Substitutions in a nanobody designed against the serine-protein kinase RsbW

The starting design was a nanobody (VHH) modelled against a helical face of the serine-protein kinase RsbW from Tissierellia.

Target sequence: MNDKIELKLPSKPEYISLIRLTASSIANNIDLNVDEIEDIKVCISEACINVLNFADTEEINVLFNLKEDGIYIEIKDVLEDIPEDVEHSKQGIMGLLIINSLMDSVEFKDSHIIMIKYI

Starting design: QVQLVESGGGLVRTGGSLRLSCAASGSSDIILLVKWYRQAPGLQREWIATIDYLGLPHYASSVEGRFTGSRENEETVYLYLNNLEPEDTAVYYCEVITASSLKVYWGQGTQVTVSS

Here is the predicted structure of the unmutated complex.
């Protein structure tokens, strides 16, 4: 399996729920339990909030890649190194901690966060 | 050692309300994320709500509109259970991630019993 689903949405808070719903629908098609699916949705929320708060962009870009070993979620323009002296800094740092705690693997490449949940 | 304590359960009639709380015991620690689950005897555990660091809640469809999650402070989260029905009878558990440990912790649960 190597199915890819891409969303491009306006960078506005009301669209985070659509991304979460899409993630839930996609994840129900693979062998993940309810707790794992909720973890994915939380991490998507935290990553998207990062984009809303720190990225200079008009869009939220999300790629879901369904692979044999799990779900790979890429979100463009997530800031890894959040300056301590900017608005929402504490919130952003806590969000990244949540993502690292809940996902099986987290890495940053080319201003994309890549979050993986293995099956 | 961090110990999670769920409280606020009890016996209530159909249509009644309860407030559950989830707090870390043993040290002052910031709760980053709370997930609420419930389990009735003989059934699988059901996810019901998630409340993040900001107090932003998400709910399972089975409880949406009736249950409300909120954050009291950095160490305590509440779940308000409204318009309770007998089908809501279960042990309610919280699962948390704390800032200092970044580990997932489970409490021992609080019993909610809804009589008809």
């Amino acid at each position: 399996m190597n199915d890819k689903i891409e969303l491009k949405l306006p960078s506005k808070p009301e669209y985070i729920s659509l991304i979460r719903l899409t993630a839930s629908s996609i994840a129900n098609n693979i062998d993940l339990n309810v707790d794992e699916i909720e973890d994915i949705k939380v991490c998507i929320s935290e990553a998207c909030i990062n984009v809303l708060n720190f990225a200079d962009t008009e869009e939220i870009n999300v790629l879901f890649n369904l692979k044999e070993d799990g779900i790979y979620i890429e979100i463009k323009d997530v800031l890894e190194d959040i300056p301590e002296d900017v608005e929402h800094s504490k919130q952003g740092i806590m969000g990244l901690l949540i993502i690292n705690s809940l996902m099986d693997s987290v890495e940053f490449k080319d201003s994309h966060i890549i979050m993986i949940k293995y099956i | 050692q961090v110990q999670l304590v769920e409280s606020g359960g009890g016996l209530v009639r159909t249509g009644g309300s309860l407030r559950l709380s989830c707090a870390a015991s043993g040290s002052s620690d910031i709760i980053l994320l709370v997930k609420w689950y419930r389990q009735a005897p003989g059934l699988q555990r059901e996810w019901i709500a998630t409340i993040d660091y900001l107090g932003l809640p998400h709910y399972a469809s089975s409880v949406e509109g009736r249950f409300t999650g909120s954050r009291e402070n950095e160490e305590t989260v509440y779940l308000y259970l409204n318009n309770l029905e007998p089908e809501d009878t279960a042990v309610y558990y919280c699962e948390v991630i704390t800032a200092s440990s970044l580990k997932v912790y489970w409490g021992q649960g609080t019993q909610v019993t809804v009589s008809s």

Residues are numbered sequentially along each chain, not by an antibody scheme. In CDR1, Leu32 and Leu33 covered a hydrophobic patch formed by target Val42, Met94, Ile98 and Leu102, while Lys35 paired with target Asp39. In CDR2, Tyr53 and Leu54 lay against target Lys90, Gln91 and Met94, and Asp52 sat near target Glu46. Framework Tyr37 and Trp47 met target Val34, Asp35 and Glu38, framework Glu74 paired with target Lys90, and CDR3 reached the surface around target Ser101.

All structures and binding outcomes here were computed, and none was tested experimentally. Each step made substitutions in the incumbent, the best binder so far.

1. The substitutions p.Leu32Met/p.Leu33Val altered the leucines covering target Met94 and Ile98, and target Val42 and Leu102, respectively. The variant scored below the starting design, which stayed the incumbent. No reliable pose emerged; a more flexible chain beside a shorter, branched one may have fitted the patch less well.

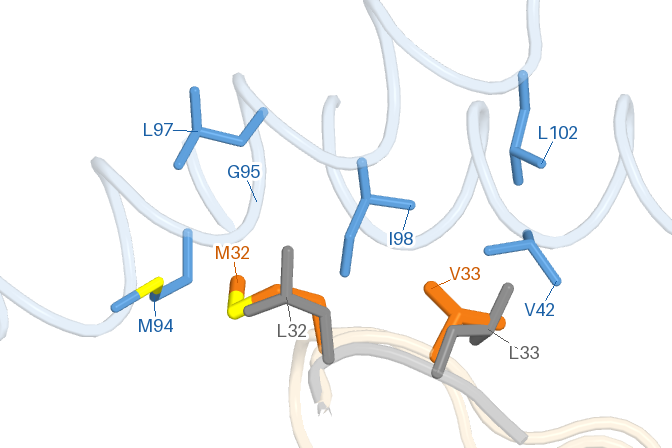
The p.Leu32Met/p.Leu33Val variant laid onto the earlier pose near target Val42, Met94, Ile98 and Leu102, with old side chains gray, new ones orange and target residues blue. In every panel, a dashed line is a polar contact in that particular model; the discussion ignores those that don't recur across predictions.

2. In p.Leu32Ser/p.His58Ala, the outgoing leucine had rested on target Met94 and Ile98, and the CDR2 histidine had grazed target Arg20. Predicted binding was reduced. The binder could not be placed with confidence, perhaps because a small polar serine left the hydrophobic patch uncovered, although the alanine could also have contributed.

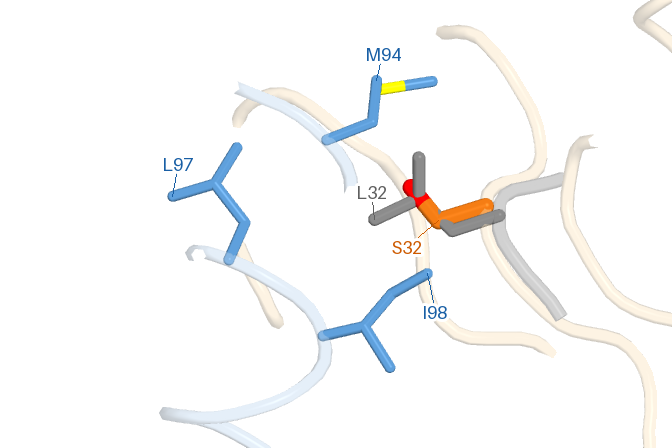
The p.Leu32Ser site beside target Met94, Leu97 and Ile98.

3. Next, p.Ser28Asp/p.Asp52Thr changed a CDR1 serine with no stable target contact and the aspartate near target Glu46. Predicted affinity was much higher, and the variant became the incumbent. Asp28 found no partner, but Thr52 packed against target Ile98 and binder His58 gained target Val42, while CDR3 lost packing on target Leu97 and Leu102. Relief of repulsion between two carboxylates was the likeliest explanation, though neither substitution was tested alone.

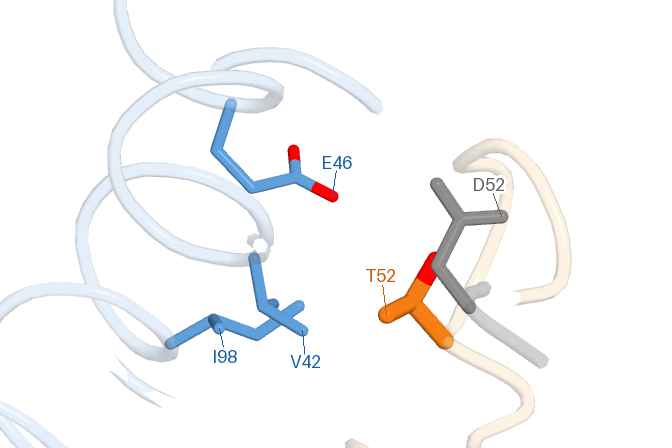
The p.Asp52Thr site among target Val42, Glu46 and Ile98.

4. The pair p.Tyr53Ala/p.Leu102Ser replaced a ring lying on target Lys90 and Met94 and a CDR3 leucine brushing target Ser101. The modelled interface deteriorated. Ala53 scarcely reached target Met94, Ser102 made no lasting contact, and binder Glu74 lost its salt bridge to target Lys90. The smaller side chains probably buried too little surface.

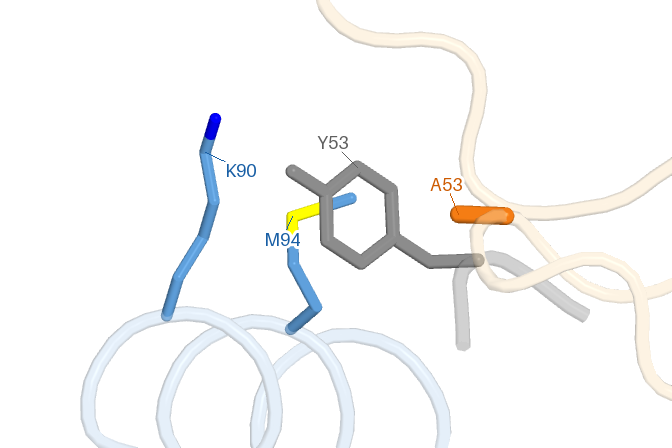
The p.Tyr53Ala site with target Lys90 and Met94.

5. With p.Lys35Leu/p.Gly55Pro, the changes fell on the lysine paired with target Asp39 and a CDR2 glycine at the edge of target Glu46. The variant scored far below the incumbent and had no dependable pose. Leucine could not form the salt bridge and proline restricted the backbone, so either might have been responsible.

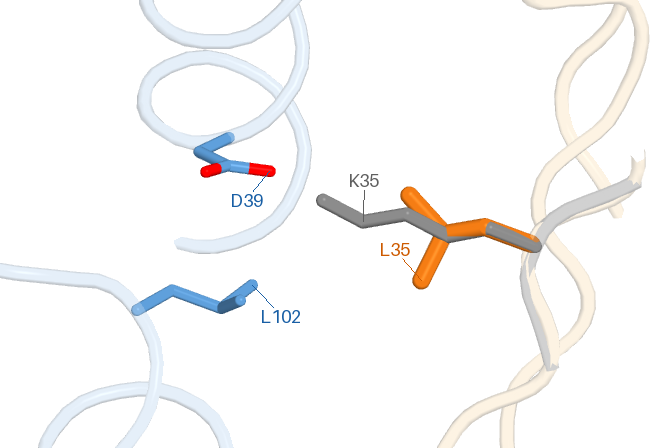
The p.Lys35Leu substitution laid onto the earlier pose near target Asp39 and Leu102.

6. The substitutions p.Lys35His/p.Leu54Ser exchanged the partner of target Asp39 and a leucine resting on target Gln91. Predicted affinity was lower. His35 hydrogen-bonded to target Asp39 and Ser54 to target Glu46, but binder Leu33 lost target Leu102 and binder His58 lost target Val42. The new hydrogen bonds apparently did not repay the lost charge pair and packing.

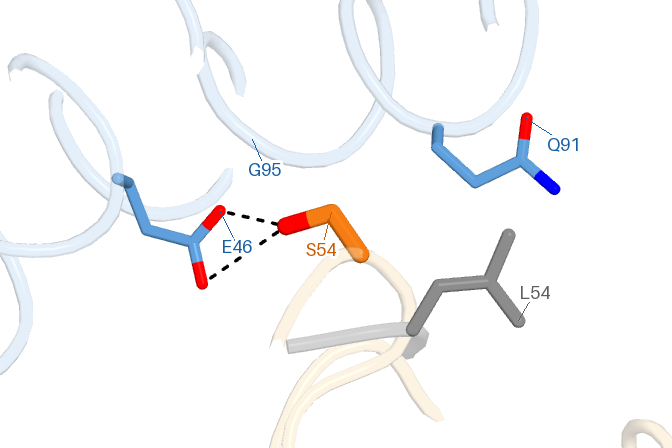
The p.Leu54Ser site near target Glu46, Gln91 and Gly95.

7. Before p.Lys35Tyr/p.His58Asp, the lysine had bridged to target Asp39 and the histidine had lain against target Arg20 and Val42. The pair was predicted to diminish binding. Tyr35 hydrogen-bonded to target Asp39, and Asp58 formed salt bridges with target Arg20 and Lys41. However, Asp58 also sat near target Glu38, and binder Glu95 near target Asp35. Making the binder more negative beside these acids plausibly outweighed the new bridges.

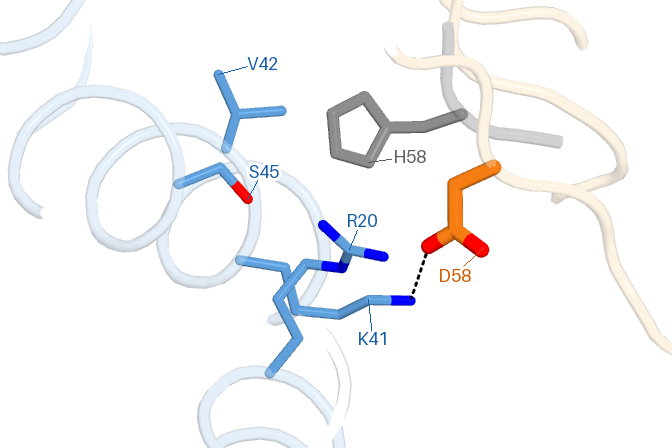
The p.His58Asp site among target Arg20, Lys41, Val42 and Ser45.

8. In p.Leu32Val/p.Tyr53Trp, the leucine had been touching target Met94, Leu97 and Ile98, and the tyrosine target Lys90 and Met94. This variant scored below the incumbent. Trp53 added target Gln91, whereas Val32 no longer reached target Leu97. Valine may have been too short, though a cost from the larger ring could not be excluded.

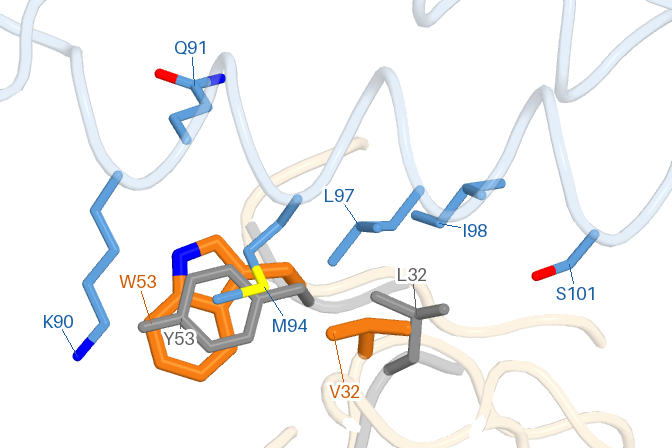
The p.Leu32Val/p.Tyr53Trp sites with target Lys90, Gln91, Met94, Leu97 and Ile98.

9. The single substitution p.Lys103Glu reversed the charge of a CDR3 residue that had no regular target partner. Predicted binding was essentially unchanged, and the incumbent was kept. Glu103 likewise made no stable contact, suggesting that charge mattered little here.

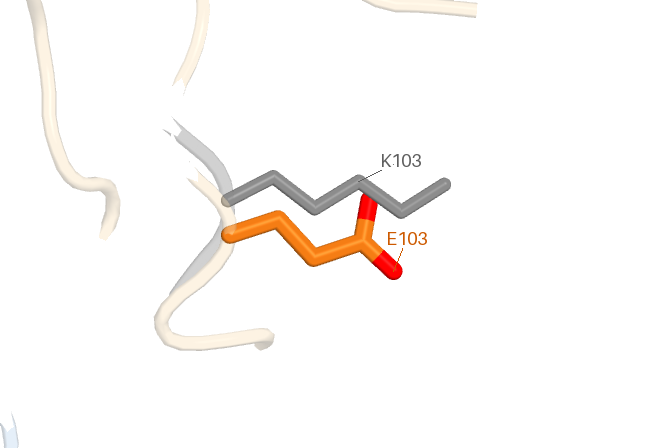
The p.Lys103Glu site, with no target residue close enough to draw.

10. The pair p.Leu32Ile/p.Lys35Trp altered the leucine on target Met94, Leu97 and Ile98 and the lysine facing target Asp39. Predicted affinity was far lower, and no trustworthy pose was found. A bulky, neutral ring in place of the salt bridge was a plausible cause, possibly compounded by isoleucine's different branching.

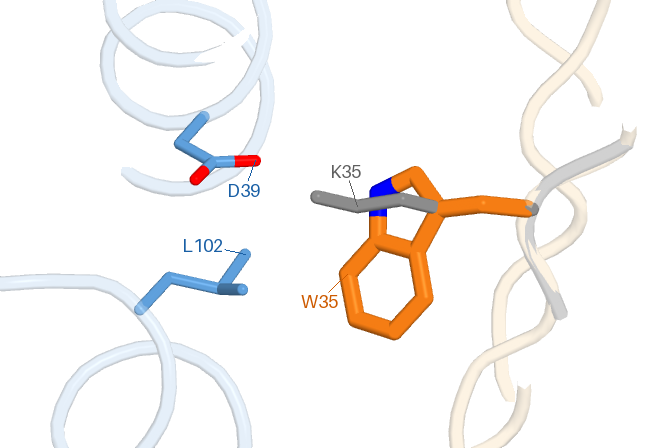
The p.Lys35Trp substitution laid onto the earlier pose beside target Asp39 and Leu102.

11. Two binder leucines changed in p.Leu33Glu/p.Leu102Gln: the first had packed against target Ile98 and Leu102, and the second had skimmed target Ser101. Predicted binding was sharply reduced. The pose became uncertain, as might be expected from pushing a carboxylate into a hydrophobic patch, although the glutamine's share was unknown.

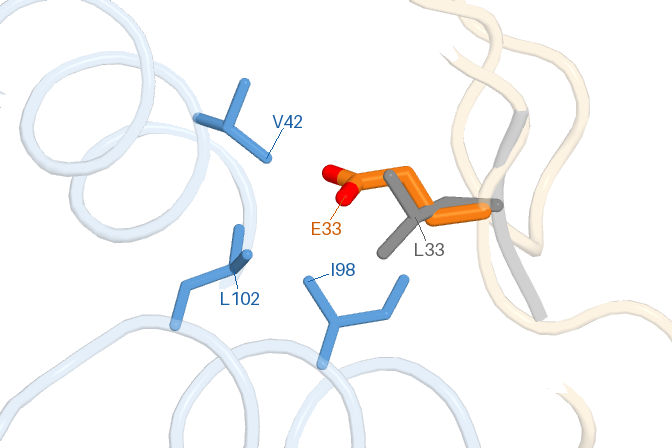
The p.Leu33Glu substitution laid onto the earlier pose near target Val42, Ile98 and Leu102.

12. Within CDR2, p.Leu56Ile/p.His58Tyr replaced a leucine lacking stable contacts and the histidine on target Arg20 and Val42. The modelled interface improved, and both substitutions were carried forward. Tyr58 kept that packing and added a hydrogen bond to target Ser45, Ile56 grazed target Ile49, and binder Tyr53 lost its packing on target Lys90. The longer, hydroxyl-bearing ring probably helped, though this step did not separate it from Ile56.

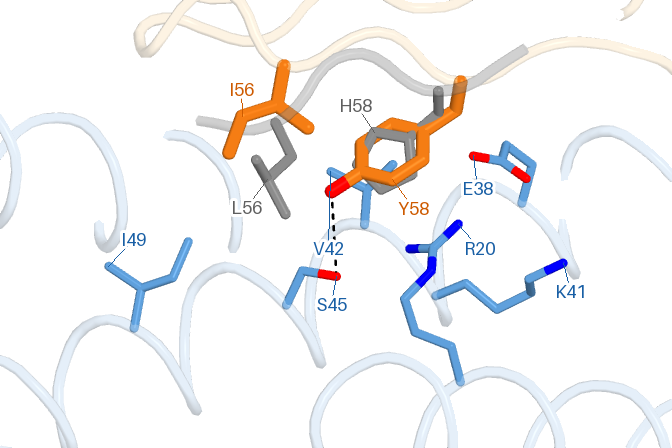
The p.Leu56Ile/p.His58Tyr sites with target Arg20, Val42, Ser45 and Ile49.

13. The substitutions p.Ser101Thr/p.Val104Ser affected two CDR3 residues, neither consistently touching the target. The variant scored above the incumbent and replaced it. The new residues did not engage the target either, so contacts did not explain the gain.

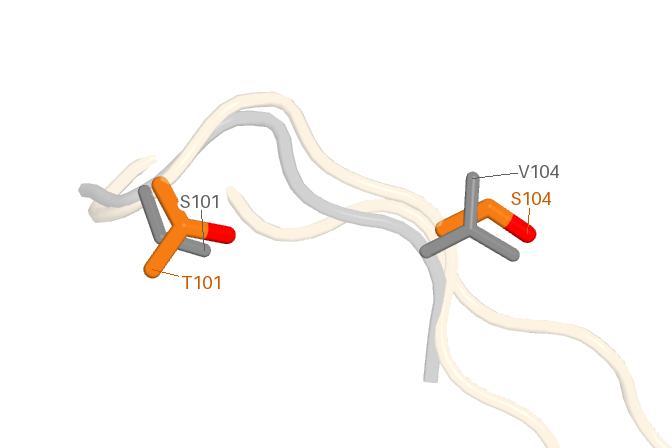
The p.Ser101Thr/p.Val104Ser sites, with no target residue near enough to show.

14. In CDR1, p.Val34Ala shortened a residue that lay between binder Leu33 and Lys35 but had no stable target contact itself. The change was predicted to boost binding and was retained. Ala34 gained no contact; an indirect effect on its neighbours' positions was possible but speculative.

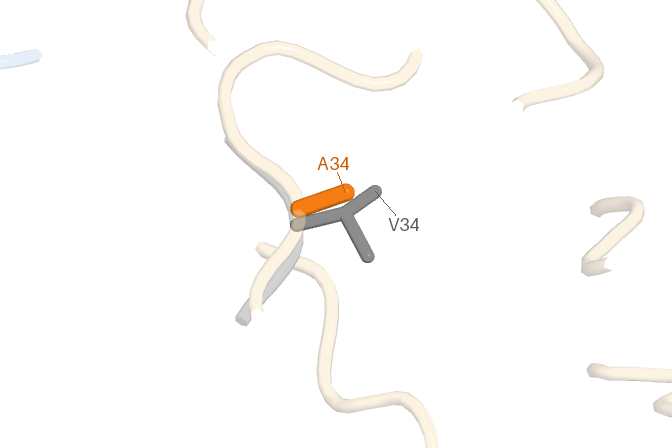
The p.Val34Ala site, with no target residue within drawing range.

15. With p.Tyr58Val, a small branched side chain replaced the ring that lay on target Arg20 and Val42 and hydrogen-bonded to target Ser45. The modelled interface deteriorated greatly. Val58 only brushed target Glu38, and binder Leu33 lost target Ile98. This lone substitution showed that Tyr58 mattered, presumably for its reach and hydrogen bond.

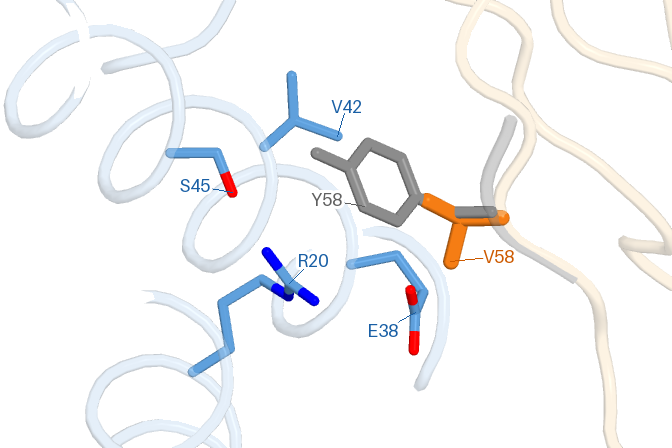
The p.Tyr58Val site among target Arg20, Glu38, Val42 and Ser45.

16. The substitution p.Lys35Tyr changed only the salt-bridge partner of target Asp39. Predicted affinity was much lower. Unlike in step 7, where Tyr35 had a different background, no reliable pose emerged. The result supported the inference that this position needed lysine's charge or slender shape.

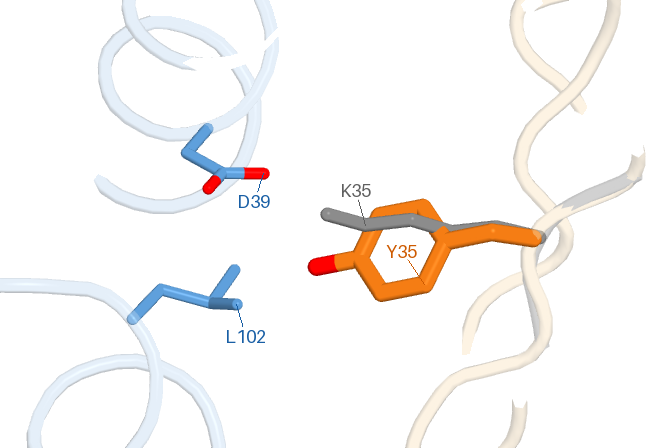
The p.Lys35Tyr substitution laid onto the earlier pose by target Asp39 and Leu102.

17. The pair p.Lys35Asn/p.Thr52Arg replaced the lysine on target Asp39 and a threonine by then lightly touching target Val42 and Glu46. It scored far below the incumbent and could not be confidently positioned. Asparagine lacked lysine's charge and length, and arginine may have been too large despite the nearby acid.

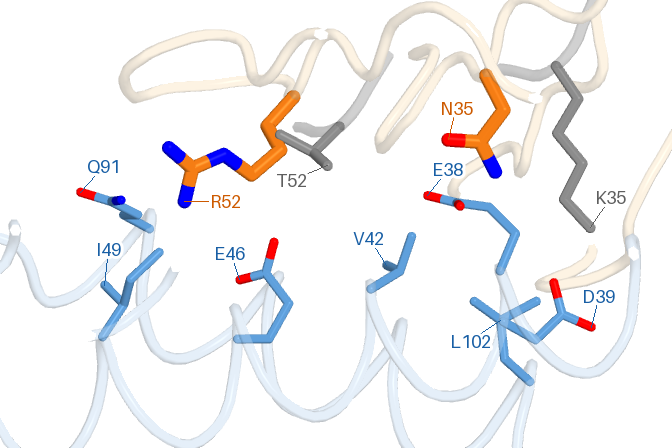
The p.Lys35Asn/p.Thr52Arg sites with target Glu38, Asp39, Val42 and Glu46.

18. In p.Tyr53His/p.Tyr58Phe, the first tyrosine had contacted target Gln91 and Met94, and the second target Arg20, Val42 and Ser45. Predicted binding was greatly reduced. His53 kept its partners, added target Ile98 and hydrogen-bonded to target Glu46, while Phe58 packed against target Arg20, Lys41 and Val42 without bonding to target Ser45. The missing hydroxyl or partial burial of a polar histidine might have been costly, but the contacts did not readily explain so large a drop.

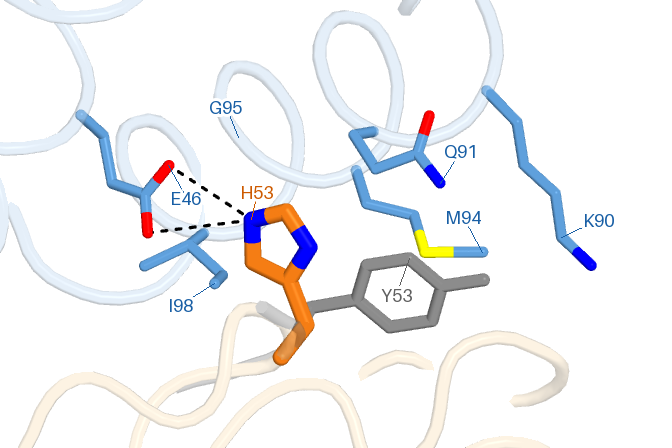
The p.Tyr53His site near target Glu46, Gln91, Met94 and Ile98.

The best design was the incumbent from step 14, carrying p.Ser28Asp/p.Val34Ala/p.Asp52Thr/p.Leu56Ile/p.His58Tyr/p.Ser101Thr/p.Val104Ser. It scored far above the starting design, and its interface was predicted with confidence.

Final design: QVQLVESGGGLVRTGGSLRLSCAASGSDDIILLAKWYRQAPGLQREWIATITYLGIPYYASSVEGRFTGSRENEETVYLYLNNLEPEDTAVYYCEVITASTLKSYWGQGTQVTVSS

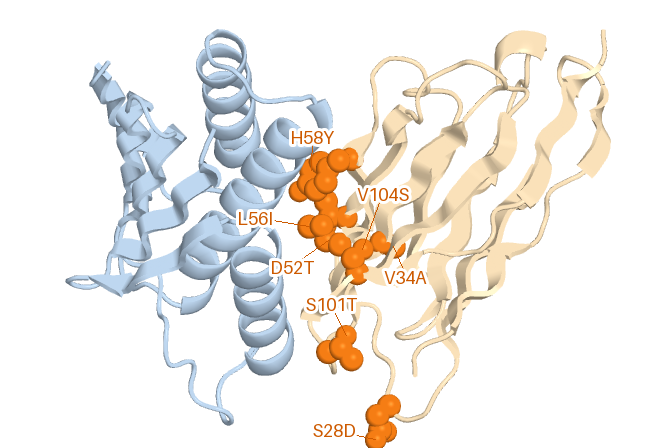
The final complex, with the target pale blue, the binder pale orange and side chains that differ from the start as orange spheres.

Against this target, the predictions favored lysine at binder position 35 to pair with target Asp39, and leucines at 32 and 33 to cover target Met94, Leu97, Ile98 and Leu102. In CDR2 they favored Tyr58, reaching target Arg20, Val42 and Ser45, and probably a small neutral residue at 52, near target Glu46. The best model also kept binder Tyr53 and Leu54 around target Gln91, Trp47 on target Glu38, and Glu74 paired with target Lys90. Binder Ala34 and the Thr101/Ser104 pair were preferred without evident contacts.

The predictions disfavored every variant that replaced binder Lys35, Leu32, Leu33, Tyr53 or Tyr58, although most of those changes came in pairs. They also argued against placing acids near the target's acidic residues or in its hydrophobic patch, and against giving up an established interaction merely to add others.